# Fitting a nanobody to the surface of ThiS

Let's begin with the surface the nanobody covers. It takes in a short helix, hydrophobic side chains on neighbouring strands, an acidic loop, and a C-terminal tail that ends in two glycines. It belongs to our target, the thiamine biosynthesis protein ThiS from Methanosphaera.

Here is the target: MTIKLINKKDIKDIEISENTTIADILKKEEIPIETVVVKLNGDTVTEDEKVKNGDELEIIKVIYGG

And here is the starting nanobody: QWQLVESGGGLVQAGGSLRLSCTASGFTSPGVRIGWYRQTAGNEREWVAFIYSRKSQYYADSVEGRFTISRDNAKNTVYLQMNSLKPEDTAVYYCAAVYFDKDSGEPIIYWGQGTPVTVSS

In silico complex, binder last:
């Protein structure tokens, strides 16, 4: 199945297997889980969430604050 | 005014245990996640663990199986149970929380003041 991965200006479709979690995708993309927050179809979710065909996963870098 | 307050640090012998606490106050939302980082002198802060508001937990490889993060939502407190401590776990441990900024909507990490942990051989 295919999902849209949005990472800042980088937008691509990726092929993934059934029962893939967001954490699995981050690991495959070599993105350290602690450096980002994710949105699935515009909603803030935890990385345990499984993706479905046609989902949009947005990866947002955490900004260091005070 | 928001605040993250750590406690529970100290001196312990190798093989021992410590439990760190972090209490968040003054934040206007429950936040995305709270966790722990650690830092030795001259080095970057190293991620240790975090827990989401729905209690999903993630650990750095170096501590998995030895450290357990947990959350008491009623007290707005996160705990780090550190077992089987090693001298290389010696660091200042920082509570860290991620919240979405109300104005920009961006996720920002906020830090506590740190609690020192020393593990002697």
């Amino acid at each position: 199945m295919t999902i849209k991965l949005i990472n800042k200006k980088d937008i691509k479709d990726i092929e993934i297997s059934e029962n893939t979690t967001i954490a699995d995708i981050l690991k495959k993309e070599e993105i350290p889980i602690e450096t980002v927050v994710v949105k699935l179809n515009g909603d803030t979710v935890t990385e345990d969430e499984k993706v479905k065909n046609g989902d949009e996963l947005e990866i947002i870098k955490v900004i260091y604050g005070g | 005014q928001w605040q993250l307050v750590e406690s529970g640090g100290g001196l312990v012998q190798a093989g021992g245990s410590l439990r760190l606490s972090c209490t968040a106050s003054g934040f206007t939302s429950p936040g995305v996640r709270i966790g722990w980082y650690r830092q030795t002198a001259g080095n970057e802060r190293e991620w240790v663990a975090f827990i989401y508001s729905r209690k999903s937990q993630y650990y750095a490889d170096s501590v998995e199986g030895r450290f357990t993060i947990s959350r008491d939502n009623a007290k707005n407190t996160v705990y780090l149970q550190m077992n089987s401590l090693k001298p290389e776990d010696t660091a200042v441990y920082y509570c860290a929380a991620v919240y979405f900024d109300k104005d920009s909507g961006e996720p920002i990490i906020y830090w506590g003041q740190g609690t020192p942990v020393t593990v002697s051989s």

Every structure here is computed, and every effect comes from an assessment of the predicted interface, with nothing measured. Numbering runs sequentially along each chain and follows no antibody scheme.

At the start, the binder's W47 and F50 rest on the target's helix, CDR2 meets the acidic loop, and CDR3 pairs its backbone with the tail. Each variant is built on the running best. Mutations are always in the binder, and I'll label target residues as we go.

## R33N and I108M

Relative to the running best, R33N with I108M makes the nanobody a far poorer predicted binder. R33 in CDR1 hydrogen-bonds to the backbone of target E34 and V36, while I108 lies against target I63. The variant has no reliable pose. Asparagine may be too short to replace arginine, though we can't separate the two mutations. We keep the starting design.

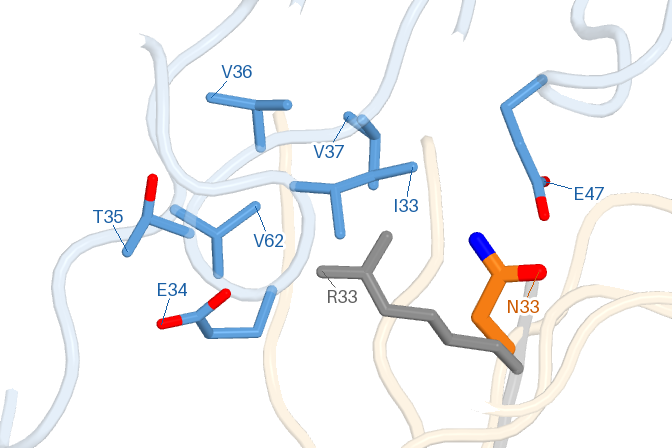
R33N beside target residues including E34, V36 and E47, with the old side chain in gray, the new in orange and the target in blue. The close-ups each come from a single predicted structure, whose polar contacts are dashed; the text follows the consensus of the predictions, so the two can differ.

## Y52H and I109L

The predicted binding call for Y52H with I109L is a gain. Histidine keeps tyrosine's contact with target T46 and its hydrogen bond to target E47, but stops packing against that glutamate. The binder's R33 now forms a salt bridge with target E47, perhaps because the smaller ring leaves room.

L109 preserves the backbone hydrogen bonds to target I63 and G65 and the packing on target Y64. It gives up target V62, and the binder's I108 loosens from target I63. Both mutations go forward.

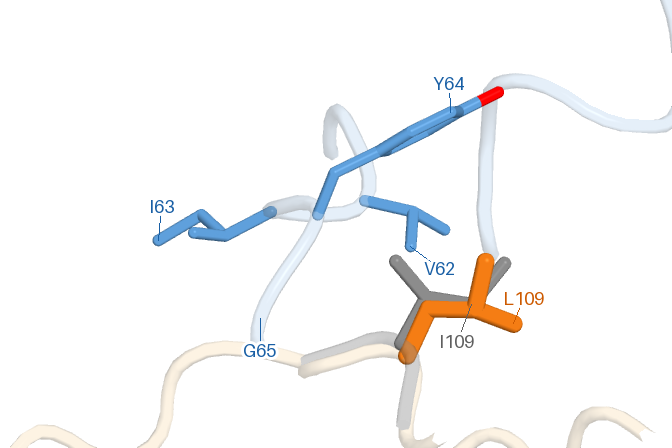
I109L alongside target V62, I63, Y64 and G65.

## S56T, Y58F, F100V and D103E

Consider S56T, Y58F, F100V and D103E, which together tend to improve predicted binding. Positions 56 and 58 each trade a hydrogen bond to target D48 for packing against it, and T56 also meets target T46. V100 loses phenylalanine's contacts with target V37, K39 and T44, so those appear dispensable. Position 103 has no lasting contact either way, and L109 picks up target V62.

Closer packing on the acidic loop may help, but no single mutation can take the credit. All four enter the running best.

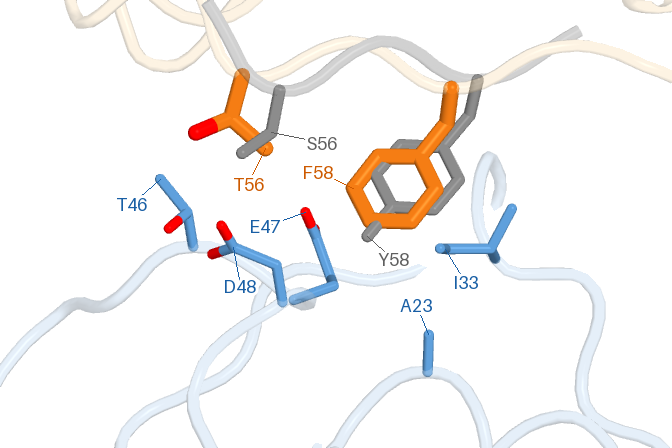
Y58F and S56T with target A23, I33, T46, E47 and D48.

## F58Y and E106V

Predicted affinity following F58Y and E106V turns out much lower. Tyrosine regains its hydrogen bond to the backbone of target D48 but no longer packs on that residue, and T56 slips off target T46. Valine touches target I63 as glutamate does, without the charge. A restored hydrogen bond evidently guarantees nothing, and we keep neither mutation.

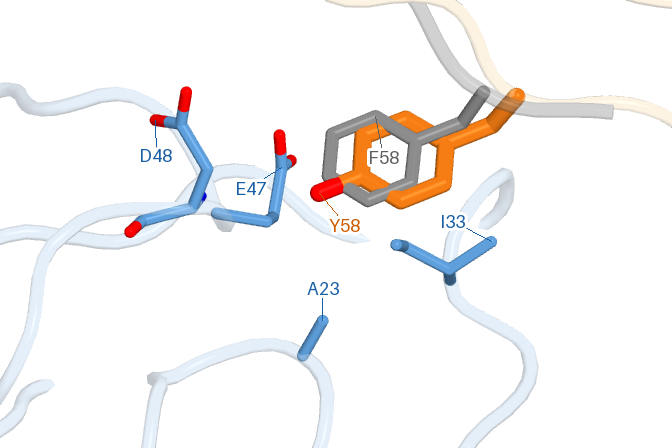
F58Y among target A23, I33, E47 and D48.

## T28I, V32L, H52L and L109Q

Against the running best, T28I, V32L, H52L and L109Q give a much poorer predicted binder, with no dependable placement. In the running best, T28 has no steady contact, V32 touches target V37, and L109 lies along the tail. Leucine at 52 cannot supply histidine's hydrogen bond to target E47, which is one possible cause among several.

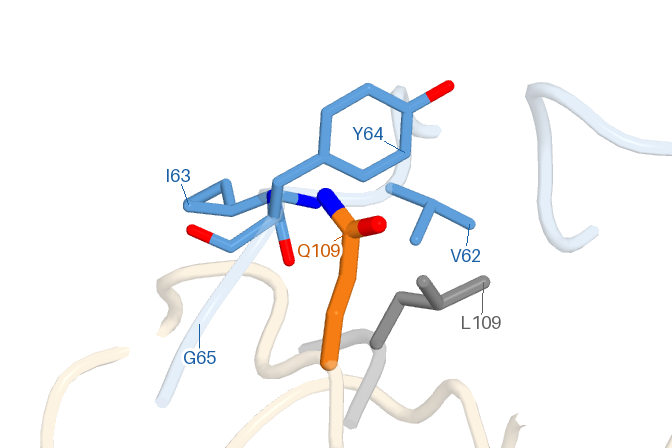
L109Q, laid onto the earlier design's pose, with target V62, I63, Y64 and G65.

## S53P and T56S

For S53P with T56S, the computed call is a gain. Serine recovers the hydrogen bond to target D48 while staying against target T46. Elsewhere, F58 loses target A23 and L109 loses target V62.

Position 53 makes no stable contact before or after, so any benefit from proline is presumably indirect, perhaps a stiffer CDR2. Notice that swaps in both directions at 56 have now accompanied gains, so we can't rank serine against threonine alone. This variant becomes the running best.

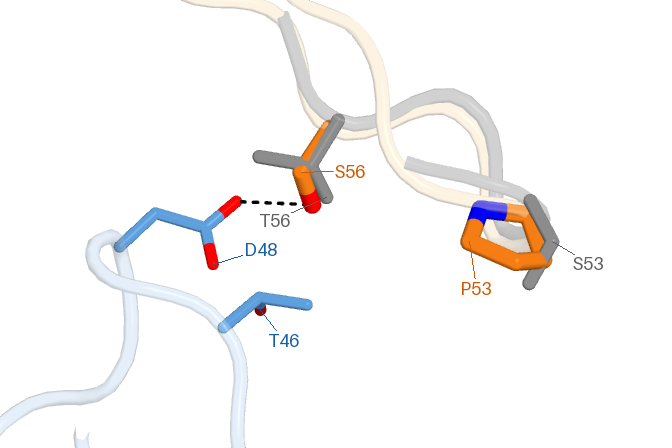
T56S and S53P with target T46 and D48.

## F58Y and P107I

Take F58Y with P107I, which is predicted to worsen binding sharply. Isoleucine keeps proline's packing on target V37, I60 and V62, and its backbone hydrogen bond with target I63. Tyrosine again bonds to the backbone of target D48. Other contacts fall away: binder Y37 leaves target E34, F50 leaves target E47, and S56 leaves target T46. That suggests a shift in how the whole nanobody sits.

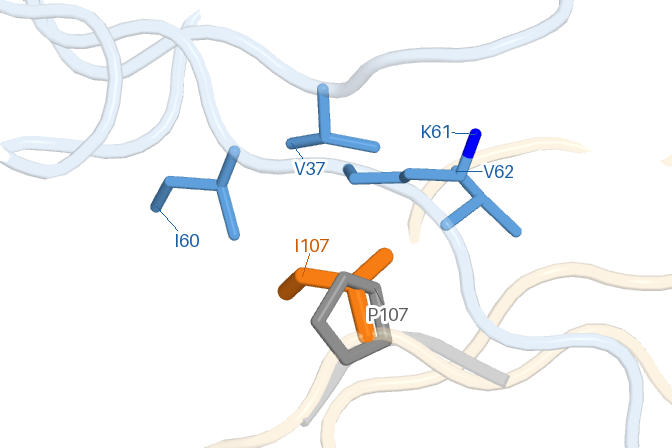
P107I with target V37, I60, K61 and V62.

## H52A, R54S, E106Y and P107A

After H52A, R54S, E106Y and P107A, modelled affinity is far lower. A52 loses the hydrogen bond to target E47, A107 no longer reaches target I60, and packing thins on the helix and acidic loop. Y106 still meets target I63. New contacts, including a hydrogen bond from S54 to target D48, apparently fail to compensate.

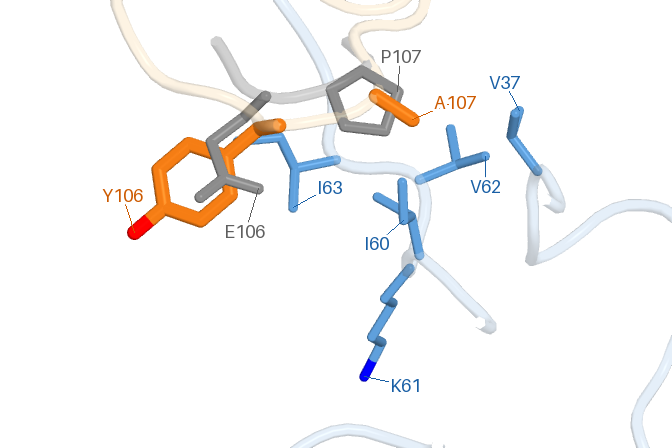
P107A and E106Y with target V37 and I60 through I63.

## R33W, F50R, H52L and P107W

Compared with the running best, R33W, F50R, H52L and P107W make a far poorer binder in the prediction. No trustworthy pose emerges, so we reason from the old contacts. The side chains that bond to target E47 are gone, a charge replaces the ring on target I33, and tryptophan may crowd proline's site at target V37, I60 and V62.

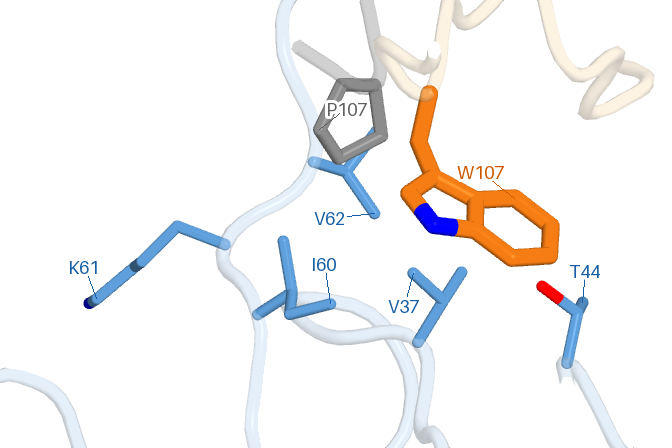
P107W with target V37, T44, I60, K61 and V62.

## F58L and L109N

The predicted call for F58L with L109N is a large loss, and the pose is uncertain. In the running best, F58 spans target I33, E47 and D48, while L109 rests on target Y64. A smaller side chain at one site and a polar one at the other could weaken both patches together.

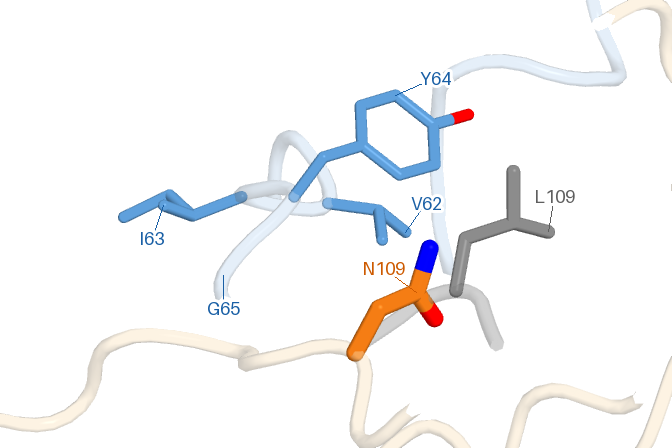
L109N beside target V62, I63, Y64 and G65.

## F50P and S56E

Now consider F50P with S56E, which is expected to worsen binding greatly. The complex can't be placed with confidence. Proline removes the ring that covers target I33, E34 and E47, and may distort the binder's strand. Glutamate brings a negative charge to where serine bonds with target D48. Either could be costly.

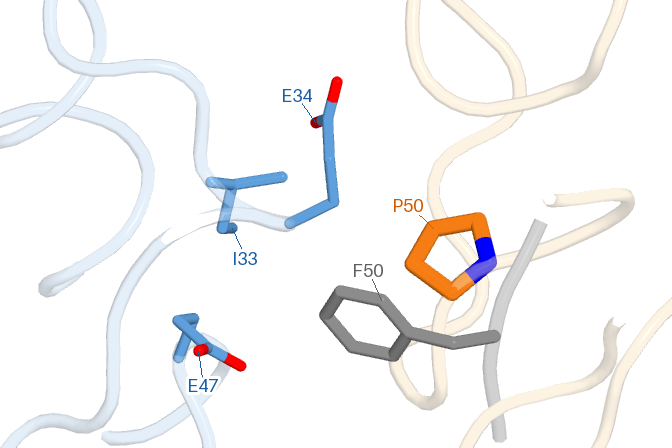
F50P with target I33, E34 and E47.

## R54G and P107L

Computed affinity following R54G and P107L comes out lower. Position 54 has no persistent contact in either form. Leucine retains proline's packing on target V37, I60 and V62, along with the backbone bond to target I63. The contacts don't explain this result, although both mutations could make their loops more flexible.

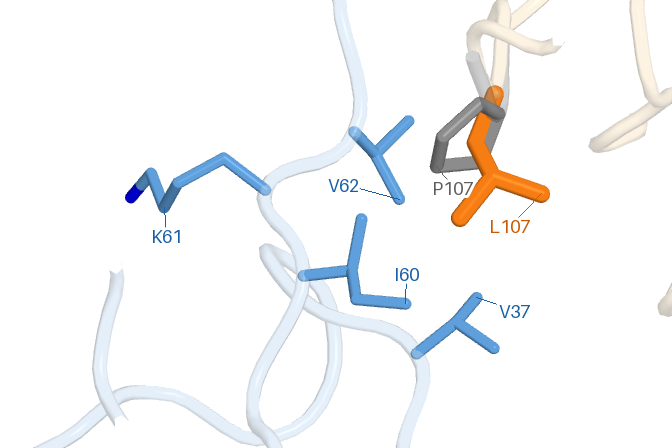
P107L with target V37, I60, K61 and V62.

## F50M, S56T, V98E and L109A

Relative to the running best, F50M, S56T, V98E and L109A yield a much weaker predicted binder, without a settled pose. We've seen threonine accommodated at 56, so suspicion falls on the others. They remove the ring from the target's helix, put a charge where V98 meets target V62, and shorten the side chain on target Y64.

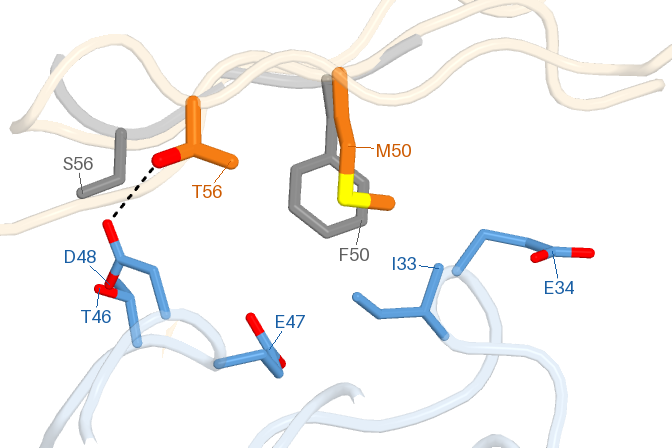
F50M and S56T with target I33, E34, T46, E47 and D48.

## F50M and E106M

For F50M with E106M, the modelled call is a heavy loss. M50 holds on to target I33 and E34 but misses target E47. M106 stays on target I63, and L109 regains target V62. These are small contact changes for such a large effect, so the flat ring at 50 or the charge at 106 may matter more than the contacts reveal.

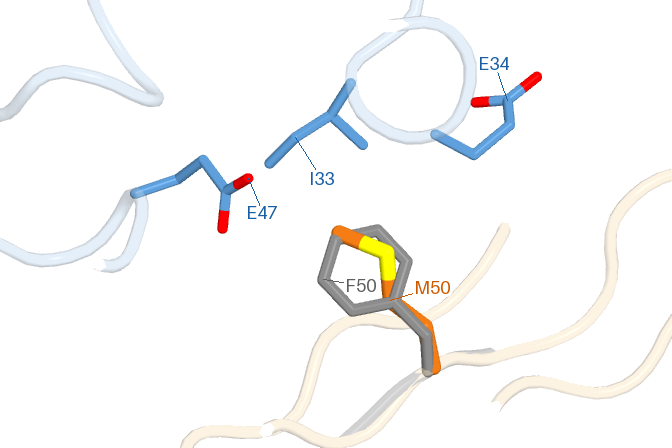
F50M with target I33, E34 and E47.

## R33K and E106W

Next is R33K with E106W, which tends to worsen predicted binding severely. Lysine keeps the salt bridge to target E47 and the bond to the backbone of target V36, but switches from the backbone of target E34 to that of target I33. Binder Y37 loses target E34, while W106 adds target I60. Positive charge alone may not replace arginine's hydrogen-bonding geometry, though the tryptophan could equally be responsible.

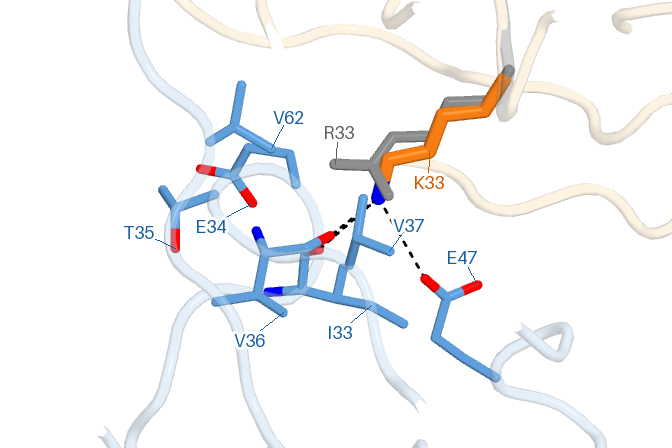
R33K with target I33 through V37, E47 and V62.

## R54H and I108N

With R54H and I108N, expected affinity turns out lower. Neither residue at 54 engages the target steadily. I108 only grazes target V62, I63 and G65, and asparagine still brushes the first two. Such faint contacts offer no clear explanation.

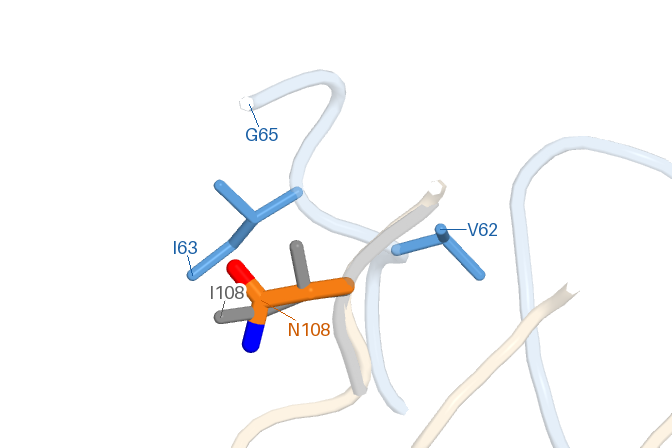
I108N near target V62, I63 and G65.

## P107A and L109Q

Set against the running best, P107A with L109Q makes a far poorer modelled binder. The backbone hydrogen bonds to the tail survive, and glutamine lies against target V62 and Y64, but alanine again loses target I60. My inference is that backbone pairing needs support from well-fitted nonpolar side chains.

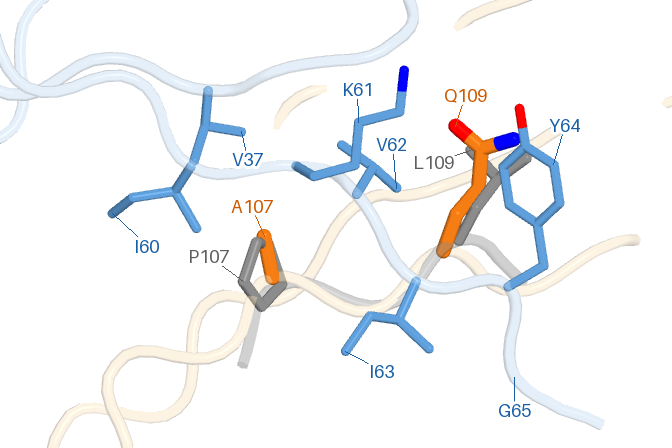
P107A and L109Q with target V37 and I60 through G65.

## F50M and S56K

The call for F50M with S56K is a large predicted loss. Methionine again misses target E47. Lysine touches target D48, but gives up serine's hydrogen bond to it and the contact with target T46. You might expect a salt bridge next to an aspartate, yet none appears.

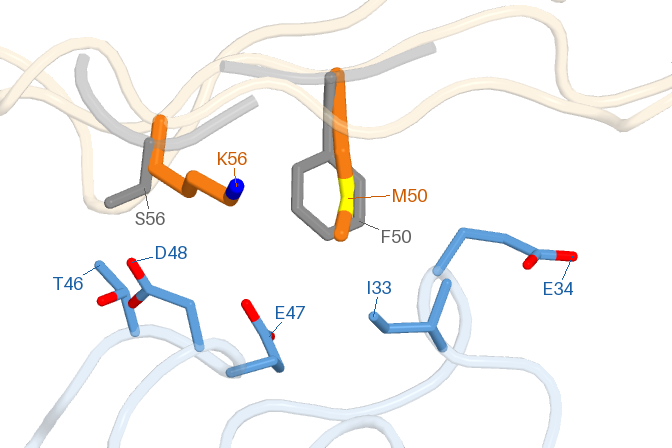
F50M and S56K with target I33, E34, T46, E47 and D48.

## R33Y, F50Y, F58M and P107V

Consider R33Y, F50Y, F58M and P107V, which together are predicted to make binding much worse. There is no credible pose to inspect. The mutations remove the arginine that pairs with target E47, alter both F50 and F58 where they cover target I33, and replace the proline on the target's strands. We can't apportion the loss among them.

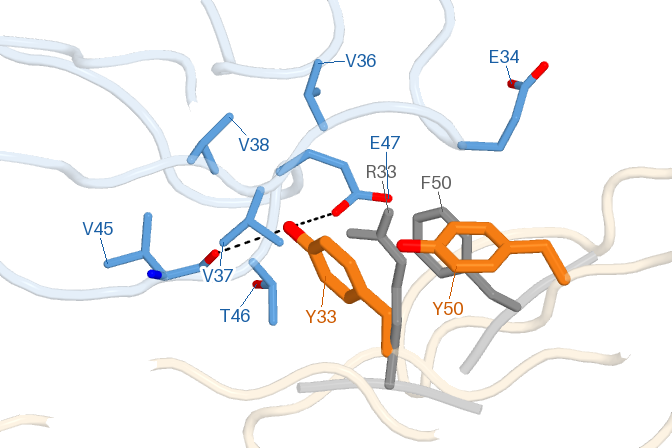
R33Y and F50Y with target residues including E34, V36, V37 and E47.

## The overall best, and what ThiS wants

The overall best is the variant that adds S53P and T56S. It carries Y52H, S53P, Y58F, F100V, D103E and I109L, with position 56 back at serine. It is predicted to bind far better than the start, and its interface is modelled with confidence.

Here is its sequence: QWQLVESGGGLVQAGGSLRLSCTASGFTSPGVRIGWYRQTAGNEREWVAFIHPRKSQFYADSVEGRFTISRDNAKNTVYLQMNSLKPEDTAVYYCAAVYVDKESGEPILYWGQGTPVTVSS

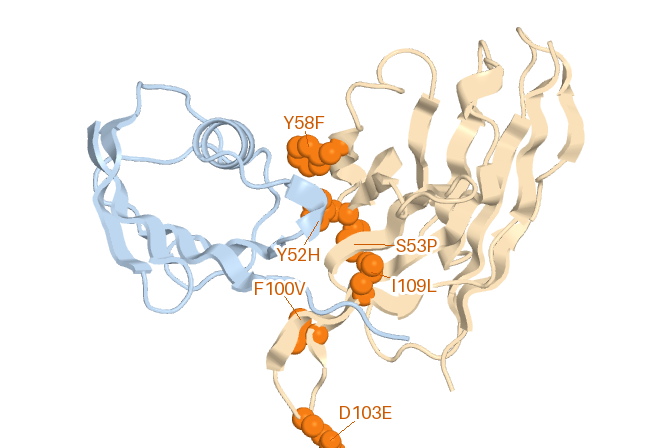
The whole final complex, with the target in pale blue, the binder in pale orange and side chains that differ from the start as orange spheres.

So what do the predictions favor? Every variant changes several residues, so these lessons are inferences. At the helix and acidic loop, they favor arginine at 33, bonding to the target's backbone and pairing with target E47, and histidine at 52 bonding to the same glutamate. They favor an aromatic face, built from binder Y37, W47, F50 and F58, over target I33 and E34. At 56, they favor a small hydroxyl-bearing residue beside target T46 and D48.

Along the strands and tail, they favor CDR3 backbone pairing with target I63 and G65. Proline at 107 covers target V37, I60 and V62, valine at 98 meets target V62, and binder L109 and W111 rest on target Y64. Position 100 can do without a large ring.

The predictions argue against replacing the binder's R33, F50, E106 or P107, since every variant that does so fares worse. They also disfavor leucine or alanine at 52, long charged side chains at 56, and polar or very small ones at 109.